Interviewer: What is the target?

Designer: Protein SprT from Pseudomonas paraeruginosa, possibly just one domain of it. The site spans a helical surface and a region of strands and loops.

Interviewer: The target sequence is MPEHLNARVEACYRQAEDFFQRTFPRPTVSFRLRGQKAGVAHLDENLLRFNPQLYRENREHFLEQTVAHEVAHLIAHQLFGPRIRPHGEEWQLIMRGIYGLPPDRCHTYAVKRRTATRYLYRCHCPEHNDFPFSAQRHNLVAKGRRYYCRRCKATLVFSGEVTRD

The starting design, a 74-residue minibinder, is QKEEVEKYKNQLKRLIRKFLKEKDSGEGLSEEEEDKYFSEFSRIFKKFEKAWEEFEEEEEEEEENGDFEPEKNQ

The predicted pose of the binder on its target:
Amino acid sequence: MPEHLNARVEACYRQAEDFFQRTFPRPTVSFRLRGQKAGVAHLDENLLRFNPQLYRENREHFLEQTVAHEVAHLIAHQLFGPRIRPHGEEWQLIMRGIYGLPPDRCHTYAVKRRTATRYLYRCHCPEHNDFPFSAQRHNLVAKGRRYYCRRCKATLVFSGEVTRD
Amino acid sequence: QKEEVEKYKNQLKRLIRKFLKEKDSGEGLSEEEEDKYFSEFSRIFKKFEKAWEEFEEEEEEEEENGDFEPEKNQ
Repeated sequence: MPEHLNARVEACYRQAEDFFQRTFPRPTVSFRLRGQKAGVAHLDENLLRFNPQLYRENREHFLEQTVAHEVAHLIAHQLFGPRIRPHGEEWQLIMRGIYGLPPDRCHTYAVKRRTATRYLYRCHCPEHNDFPFSAQRHNLVAKGRRYYCRRCKATLVFSGEVTRD
Repeated sequence: QKEEVEKYKNQLKRLIRKFLKEKDSGEGLSEEEEDKYFSEFSRIFKKFEKAWEEFEEEEEEEEENGDFEPEKNQ
């Protein structure tokens, strides 16, 4: 269990070292953290603390995102010093540019509101002419993006119907 | 798609490497020099962020293109 999390920390450091072409001292990693936070980066001590209960309950998310989030704080601090904002552009560059991850602040409300909204679009086909678009794609249409049915070649048009899961 | 993201990522990488080299040199950087760096970093970062958002939108279109396809050019 700790082996996978320590391996993720090491992988994040190797990616940063390759990107910046410099070495970074590896942090001390502790599992002594309780409460609601998944992890905390202690910049001056080069220390990462992770919540073992939340790790056990959310292993995949921890390994994909939480570890990288906290490592990025240590890397940004070591590169740019204390003048940067913790979740500022420097941290965001590391998250997106090196780790390929969304720079969401700490959590995750991404577990959302659950009610997934779908915007129904239609083509001219006699059957199977429904195309449920996500809110993001619906917004792209509002910005001028157009989509075509591969069968009938008609532009998909918003029907006005919205459904919720 | 990915070309714009890589372009600005590389510009940021070079700017950061230059900053670190100057910061680690003799007298380091003056406050004015650091302000210039952070201003330039922020300017390029905004372009990187915009390119990234457009890349994400294109990737979602590719993943969700079953029975429909986007118009090739607005």

How much is measured?

Designer: Nothing: every structure and binding effect here is a computational prediction.

Interviewer: What happens with threonine in place of the binder's Ile16?

Designer: The predicted effect is positive, and this candidate becomes the incumbent. Both side chains, on the first helix, rest against target Phe20 and Phe80. Nearby, binder Phe38 gains contact with Phe80 while binder Phe19 loses it, so the smaller residue may let its neighbors settle differently.

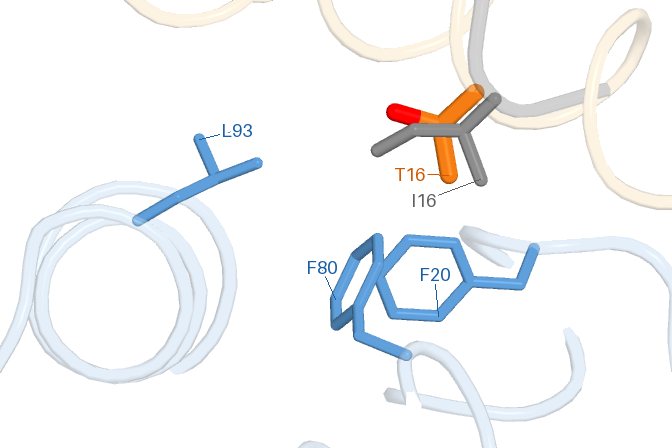
Threonine in place of Ile16 near target Phe20, Phe80 and Leu93, with the old side chain gray, the new orange and the target blue. Dashes in these pictures mark polar contacts in a single prediction; the text follows the consensus of the predictions, so the two can differ.

Interviewer: And arginine in place of Phe48?

Designer: The calculation strongly disfavors it, finding no reliable binding mode. On the second helix, phenylalanine lies against target Leu93 and Arg96. Arginine probably covers the leucine poorly and brings like charges together.

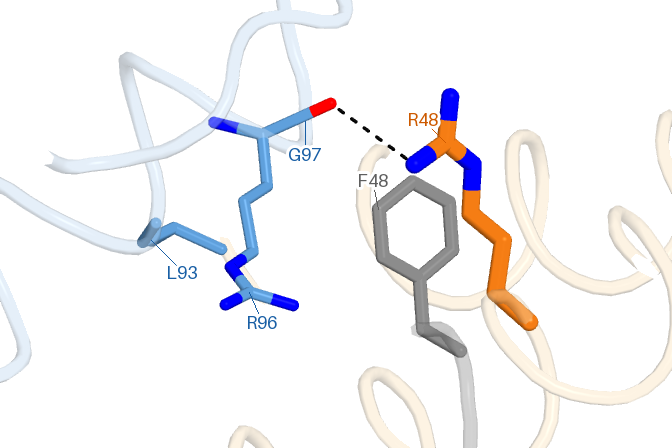
Arginine in place of Phe48, with target Leu93, Arg96 and Gly97.

Interviewer: Tyrosine in place of Asp24?

Designer: That ranks better and is carried forward. This first-helix position trades a salt bridge with target Arg22 for a hydrogen bond to the backbone of target Leu79. Tyrosine's longer reach may help, though the contacts don't show why the trade pays.

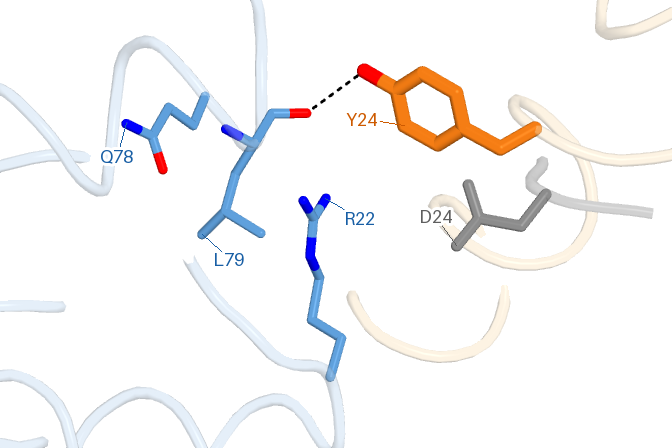
Tyrosine in place of Asp24, with target Arg22, Gln78 and Leu79.

Interviewer: What about histidine in place of Phe41, tyrosine in place of Phe48, glycine in place of Glu57 and lysine in place of Glu71?

Designer: Together they are predicted to be very harmful, leaving no dependable pose. Both phenylalanines cover target Leu93, Glu57 touches target Gln136 and Leu140, and Glu71 pairs with target Arg146. Added polarity, a helix loosened by glycine or the reversed charge could each contribute.

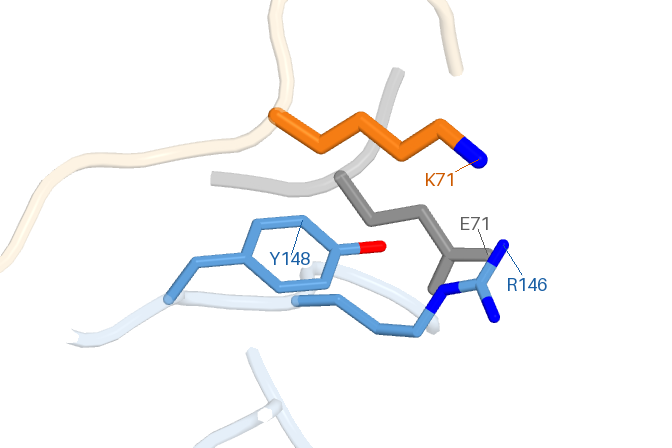
Lysine in place of Glu71, with target Arg146 and Tyr148.

Interviewer: Isoleucine in place of Arg17?

Designer: It ranks far worse. Isoleucine keeps the first helix in contact with target Phe20 and Gln21, but cannot make arginine's hydrogen bonds to the backbone of target Asp18 and Phe19. That loss is the likeliest cause.

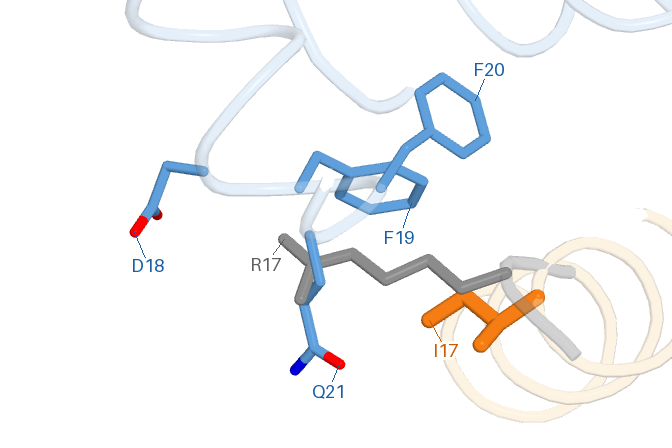
Isoleucine in place of Arg17, with target Asp18, Phe19, Phe20 and Gln21.

Interviewer: Take asparagine in place of Phe41, leucine in place of Phe45, and isoleucine in place of both Lys46 and Gln74.

Designer: The predicted effect is strongly negative, and placement becomes uncertain. In the incumbent, both rings lie over target Glu89 and Leu93, Lys46 forms a salt bridge with that glutamate, and Gln74 touches target Arg145. Smaller side chains and a lost charge plausibly weaken the second helix's hold, but no single substitution can be blamed.

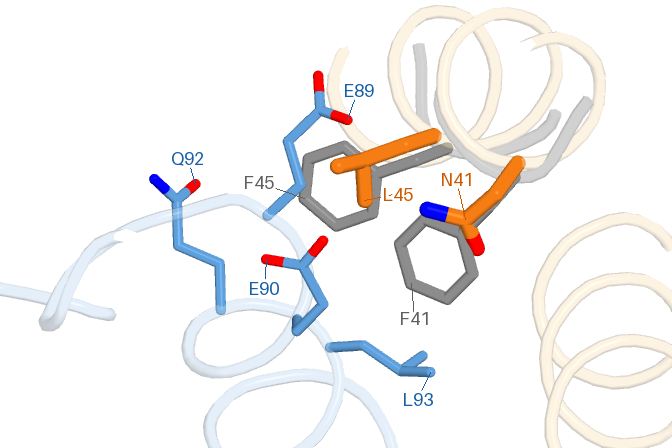
Asparagine in place of Phe41 and leucine in place of Phe45, overlaid on the incumbent's pose, with target Glu89, Glu90, Gln92 and Leu93.

Interviewer: Isoleucine in place of Phe45, with valine in place of Glu56?

Designer: This pair is heavily disfavored by the calculation, with no convincing complex. Phe45 spans target Glu89, Gln92 and Leu93, while Glu56 has no stable partner. That points toward the missing ring, although both new residues are beta-branched and could also destabilize the helix.

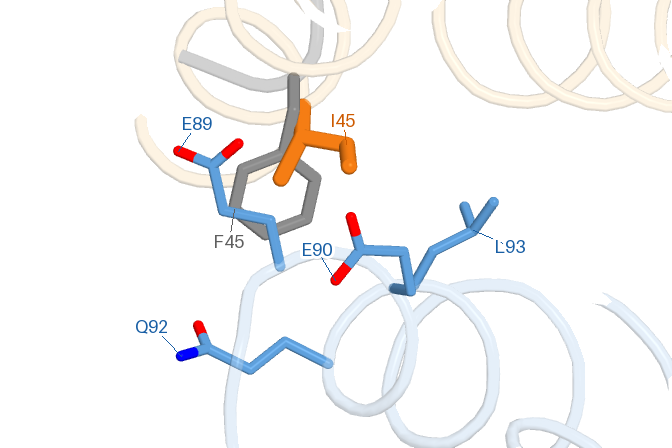
Isoleucine in place of Phe45, overlaid on the incumbent's pose, with target Glu89, Glu90, Gln92 and Leu93.

Interviewer: Methionine in place of Glu57?

Designer: It is predicted to be harmless, without real gain, so the incumbent stays. Methionine keeps the contacts with target Gln136 and Leu140 and adds Arg137. The charge here seems dispensable.

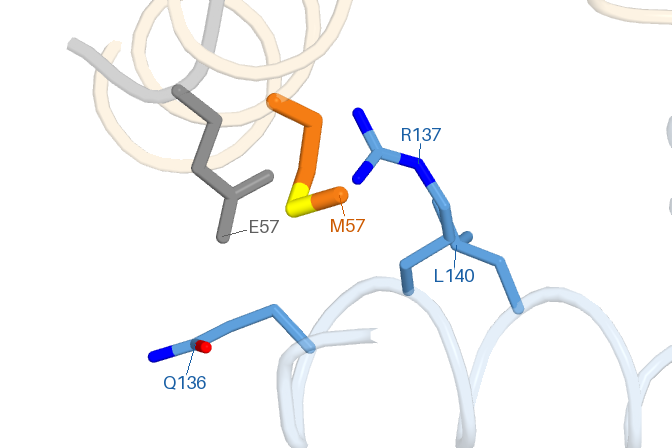
Methionine in place of Glu57, with target Gln136, Arg137 and Leu140.

Interviewer: Glutamate in place of Lys13, plus aspartate in place of Glu71?

Designer: The candidate ranks much worse and cannot be placed reliably. Lys13 leans on target Phe19. Glu71, just past the binder's strand, touches target Tyr148 and holds Arg146 by backbone and charge. Aspartate may be too short, or the charge reversal at position 13 may be responsible.

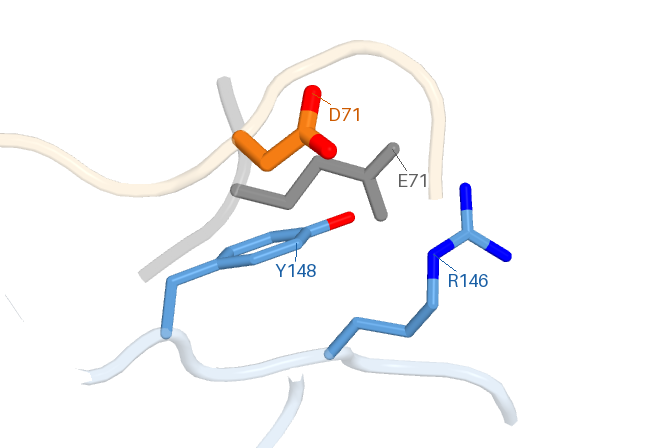
Aspartate in place of Glu71, overlaid on the incumbent's pose, with target Arg146 and Tyr148.

Interviewer: Next, valine in place of Lys23, histidine in place of Ser42, isoleucine in place of Asp67 and tryptophan in place of Glu71?

Designer: The predicted effect is negative, and the binder shifts. Position 23 loses its faint touch on target Phe80, while His42 keeps the hydrogen bond to target Glu89. Ile67 moves onto the target patch used by binder Phe68, which loses Phe131. Trp71 only grazes target Arg146, and binder Lys46 loses its salt bridge. The new packing apparently fails to repay these losses.

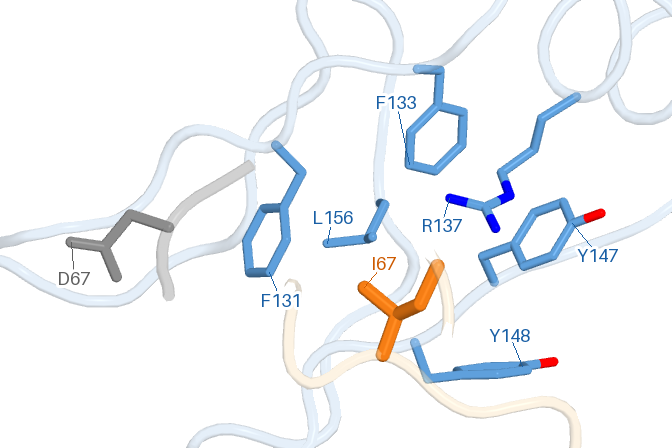
Isoleucine in place of Asp67, the old binder overlaid on the new pose, with target Phe131, Phe133, Arg137, Tyr147 and Leu156.

Interviewer: Aspartate in place of Phe38, serine in place of Trp52, isoleucine in place of Glu69 and tyrosine in place of Glu71?

Designer: These are predicted to be severely harmful, and no trustworthy pose emerges. The substitutions remove Phe38's ring from target Phe80 and Ile84, Trp52's ring from target Arg96, and the acids pairing with target Arg150 and Arg146. Any of those losses might matter.

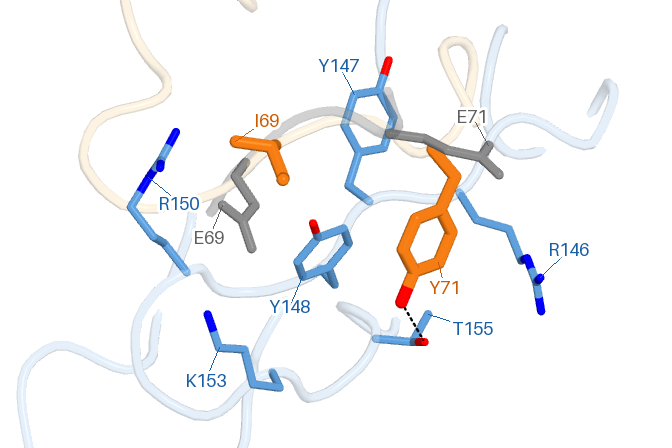
Isoleucine in place of Glu69 and tyrosine in place of Glu71, with target Arg146, Tyr147, Tyr148 and Arg150.

Interviewer: How about tyrosine in place of Trp52, methionine in place of Glu57, arginine in place of Glu63 and glycine in place of Asn65?

Designer: The calculation favors this set, making it the incumbent. Tyrosine keeps a ring against target Arg96, and methionine touches target Arg137 and Leu140, leaving Gln136. Positions 63 and 65 have no lasting contact before or after. Methionine alone is neutral, so the others or the combination probably matter, but the contacts don't reveal how.

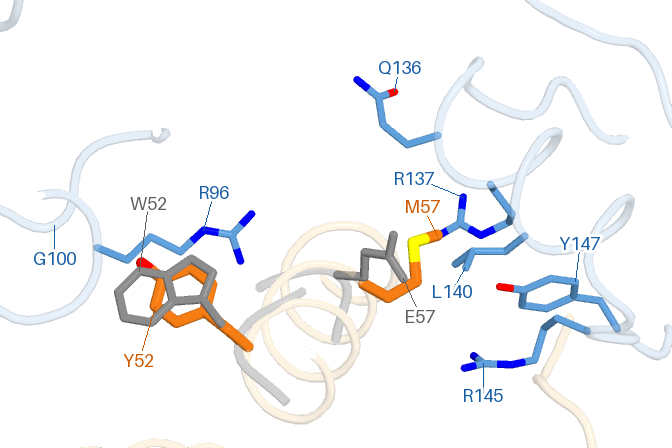
Tyrosine in place of Trp52 and methionine in place of Glu57, with target Arg96, Gln136, Arg137 and Leu140.

Interviewer: Serine in place of Lys9, and leucine in place of Pro70?

Designer: That ranks far worse. Lys9 lies along target Phe19 and Gly97 and hydrogen-bonds to the glycine's backbone, whereas serine hardly reaches either. Leucine keeps proline's contact with target Tyr147 and adds Arg145. I suspect the lost lysine, though proline's rigidity may also count.

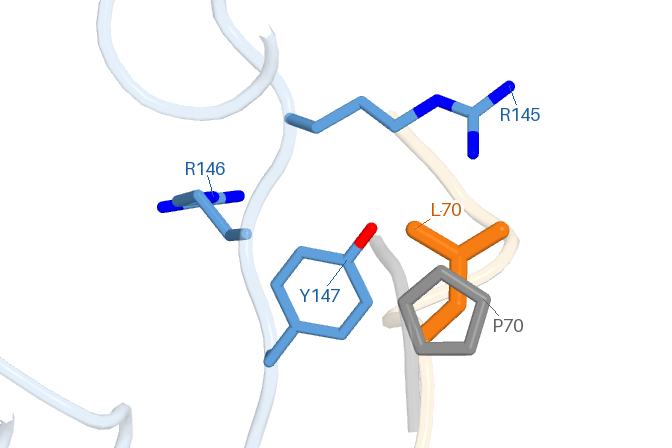
Leucine in place of Pro70, with target Arg145, Arg146 and Tyr147.

Interviewer: Leucine in place of Glu64?

Designer: The predicted effect is neutral, and it isn't kept. At the end of the second helix, a salt bridge with target Arg137 gives way to contact with target Pro132, while binder Glu60 gains a hydrogen bond to target Ser134's backbone. These may cancel out.

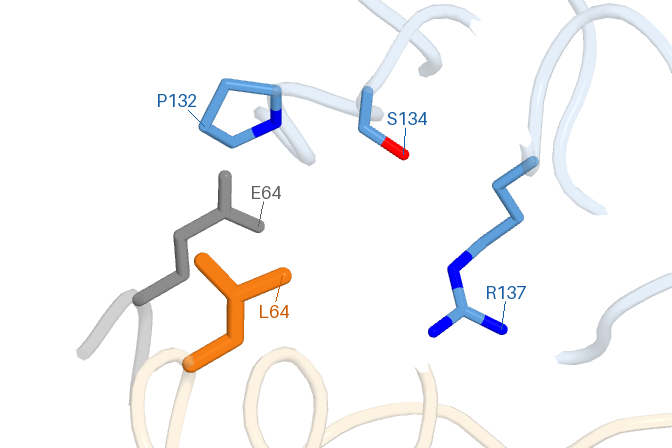
Leucine in place of Glu64, with target Pro132, Ser134 and Arg137.

Interviewer: Aspartate in place of both Glu49 and Glu53?

Designer: The pair is predicted to be helpful and joins the incumbent. Both glutamates only brush target Arg96, whereas both aspartates form salt bridges with it. Shorter side chains seem to position the same charge better, though neither is tested alone.

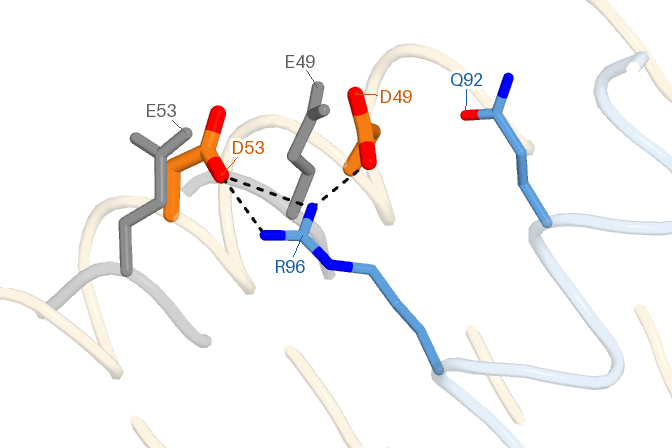
Aspartate in place of Glu49 and Glu53, with target Gln92 and Arg96.

Interviewer: And leucine in place of Glu64 on this incumbent?

Designer: It ranks about the same, so glutamate stays. Leucine gives up the salt bridge with target Arg137 and scarcely meets Pro132, suggesting that this bridge contributes little.

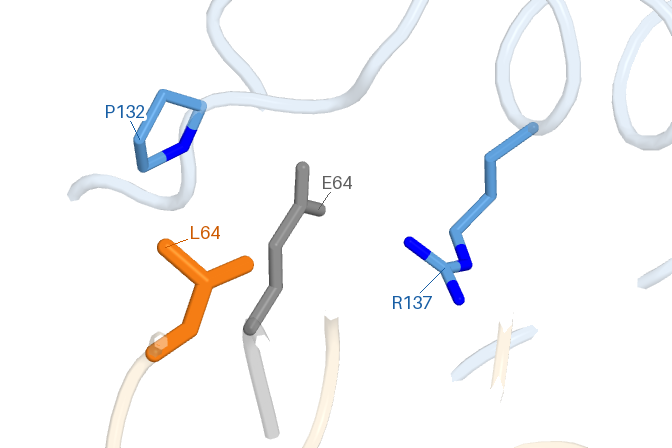
Leucine in place of Glu64, with target Pro132 and Arg137.

Interviewer: Which design comes out best?

Designer: The one carrying Thr16, Tyr24, Asp49, Tyr52, Asp53, Met57, Arg63 and Gly65. It ranks far better than the start, with a confidently predicted interface.

Its sequence is QKEEVEKYKNQLKRLTRKFLKEKYSGEGLSEEEEDKYFSEFSRIFKKFDKAYDEFEMEEEEEREGGDFEPEKNQ

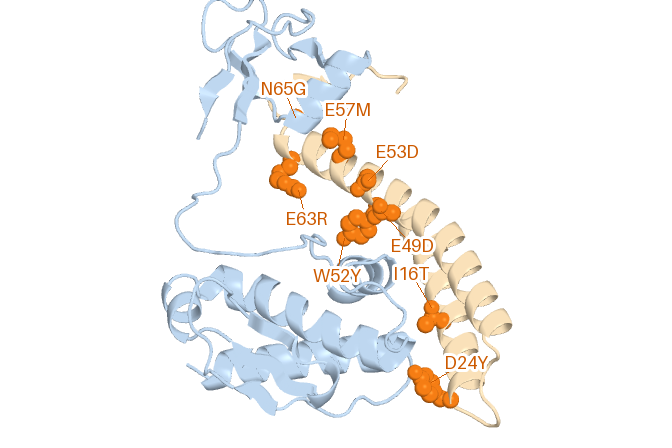
The final complex, with the target pale blue, the binder pale orange and side chains that differ from the start as orange spheres.

Interviewer: What does this target want from a binder?

Designer: The predictions favor aromatic rings at binder positions 38, 41, 45 and 48, covering the target surface around Phe80 and Leu93. Target Arg96 suits a ring at 52 and short acids at 49 and 53. On the first helix, they favor threonine at 16, arginine at 17 for backbone hydrogen bonds, and probably a long lysine at 9.

In the tail, the modelled binder pairs its backbone with the target's strand, sets Phe68 against target Phe131, Phe133 and Tyr147, and places Glu69 and Glu71 by target Arg150 and Arg146. Positions 57 and 64 tolerate a nonpolar replacement.

The calculations argue against arginine at 48 and isoleucine at 17. They also discourage shrinking the second helix's phenylalanines or replacing Glu71, although that evidence comes only from combined substitutions.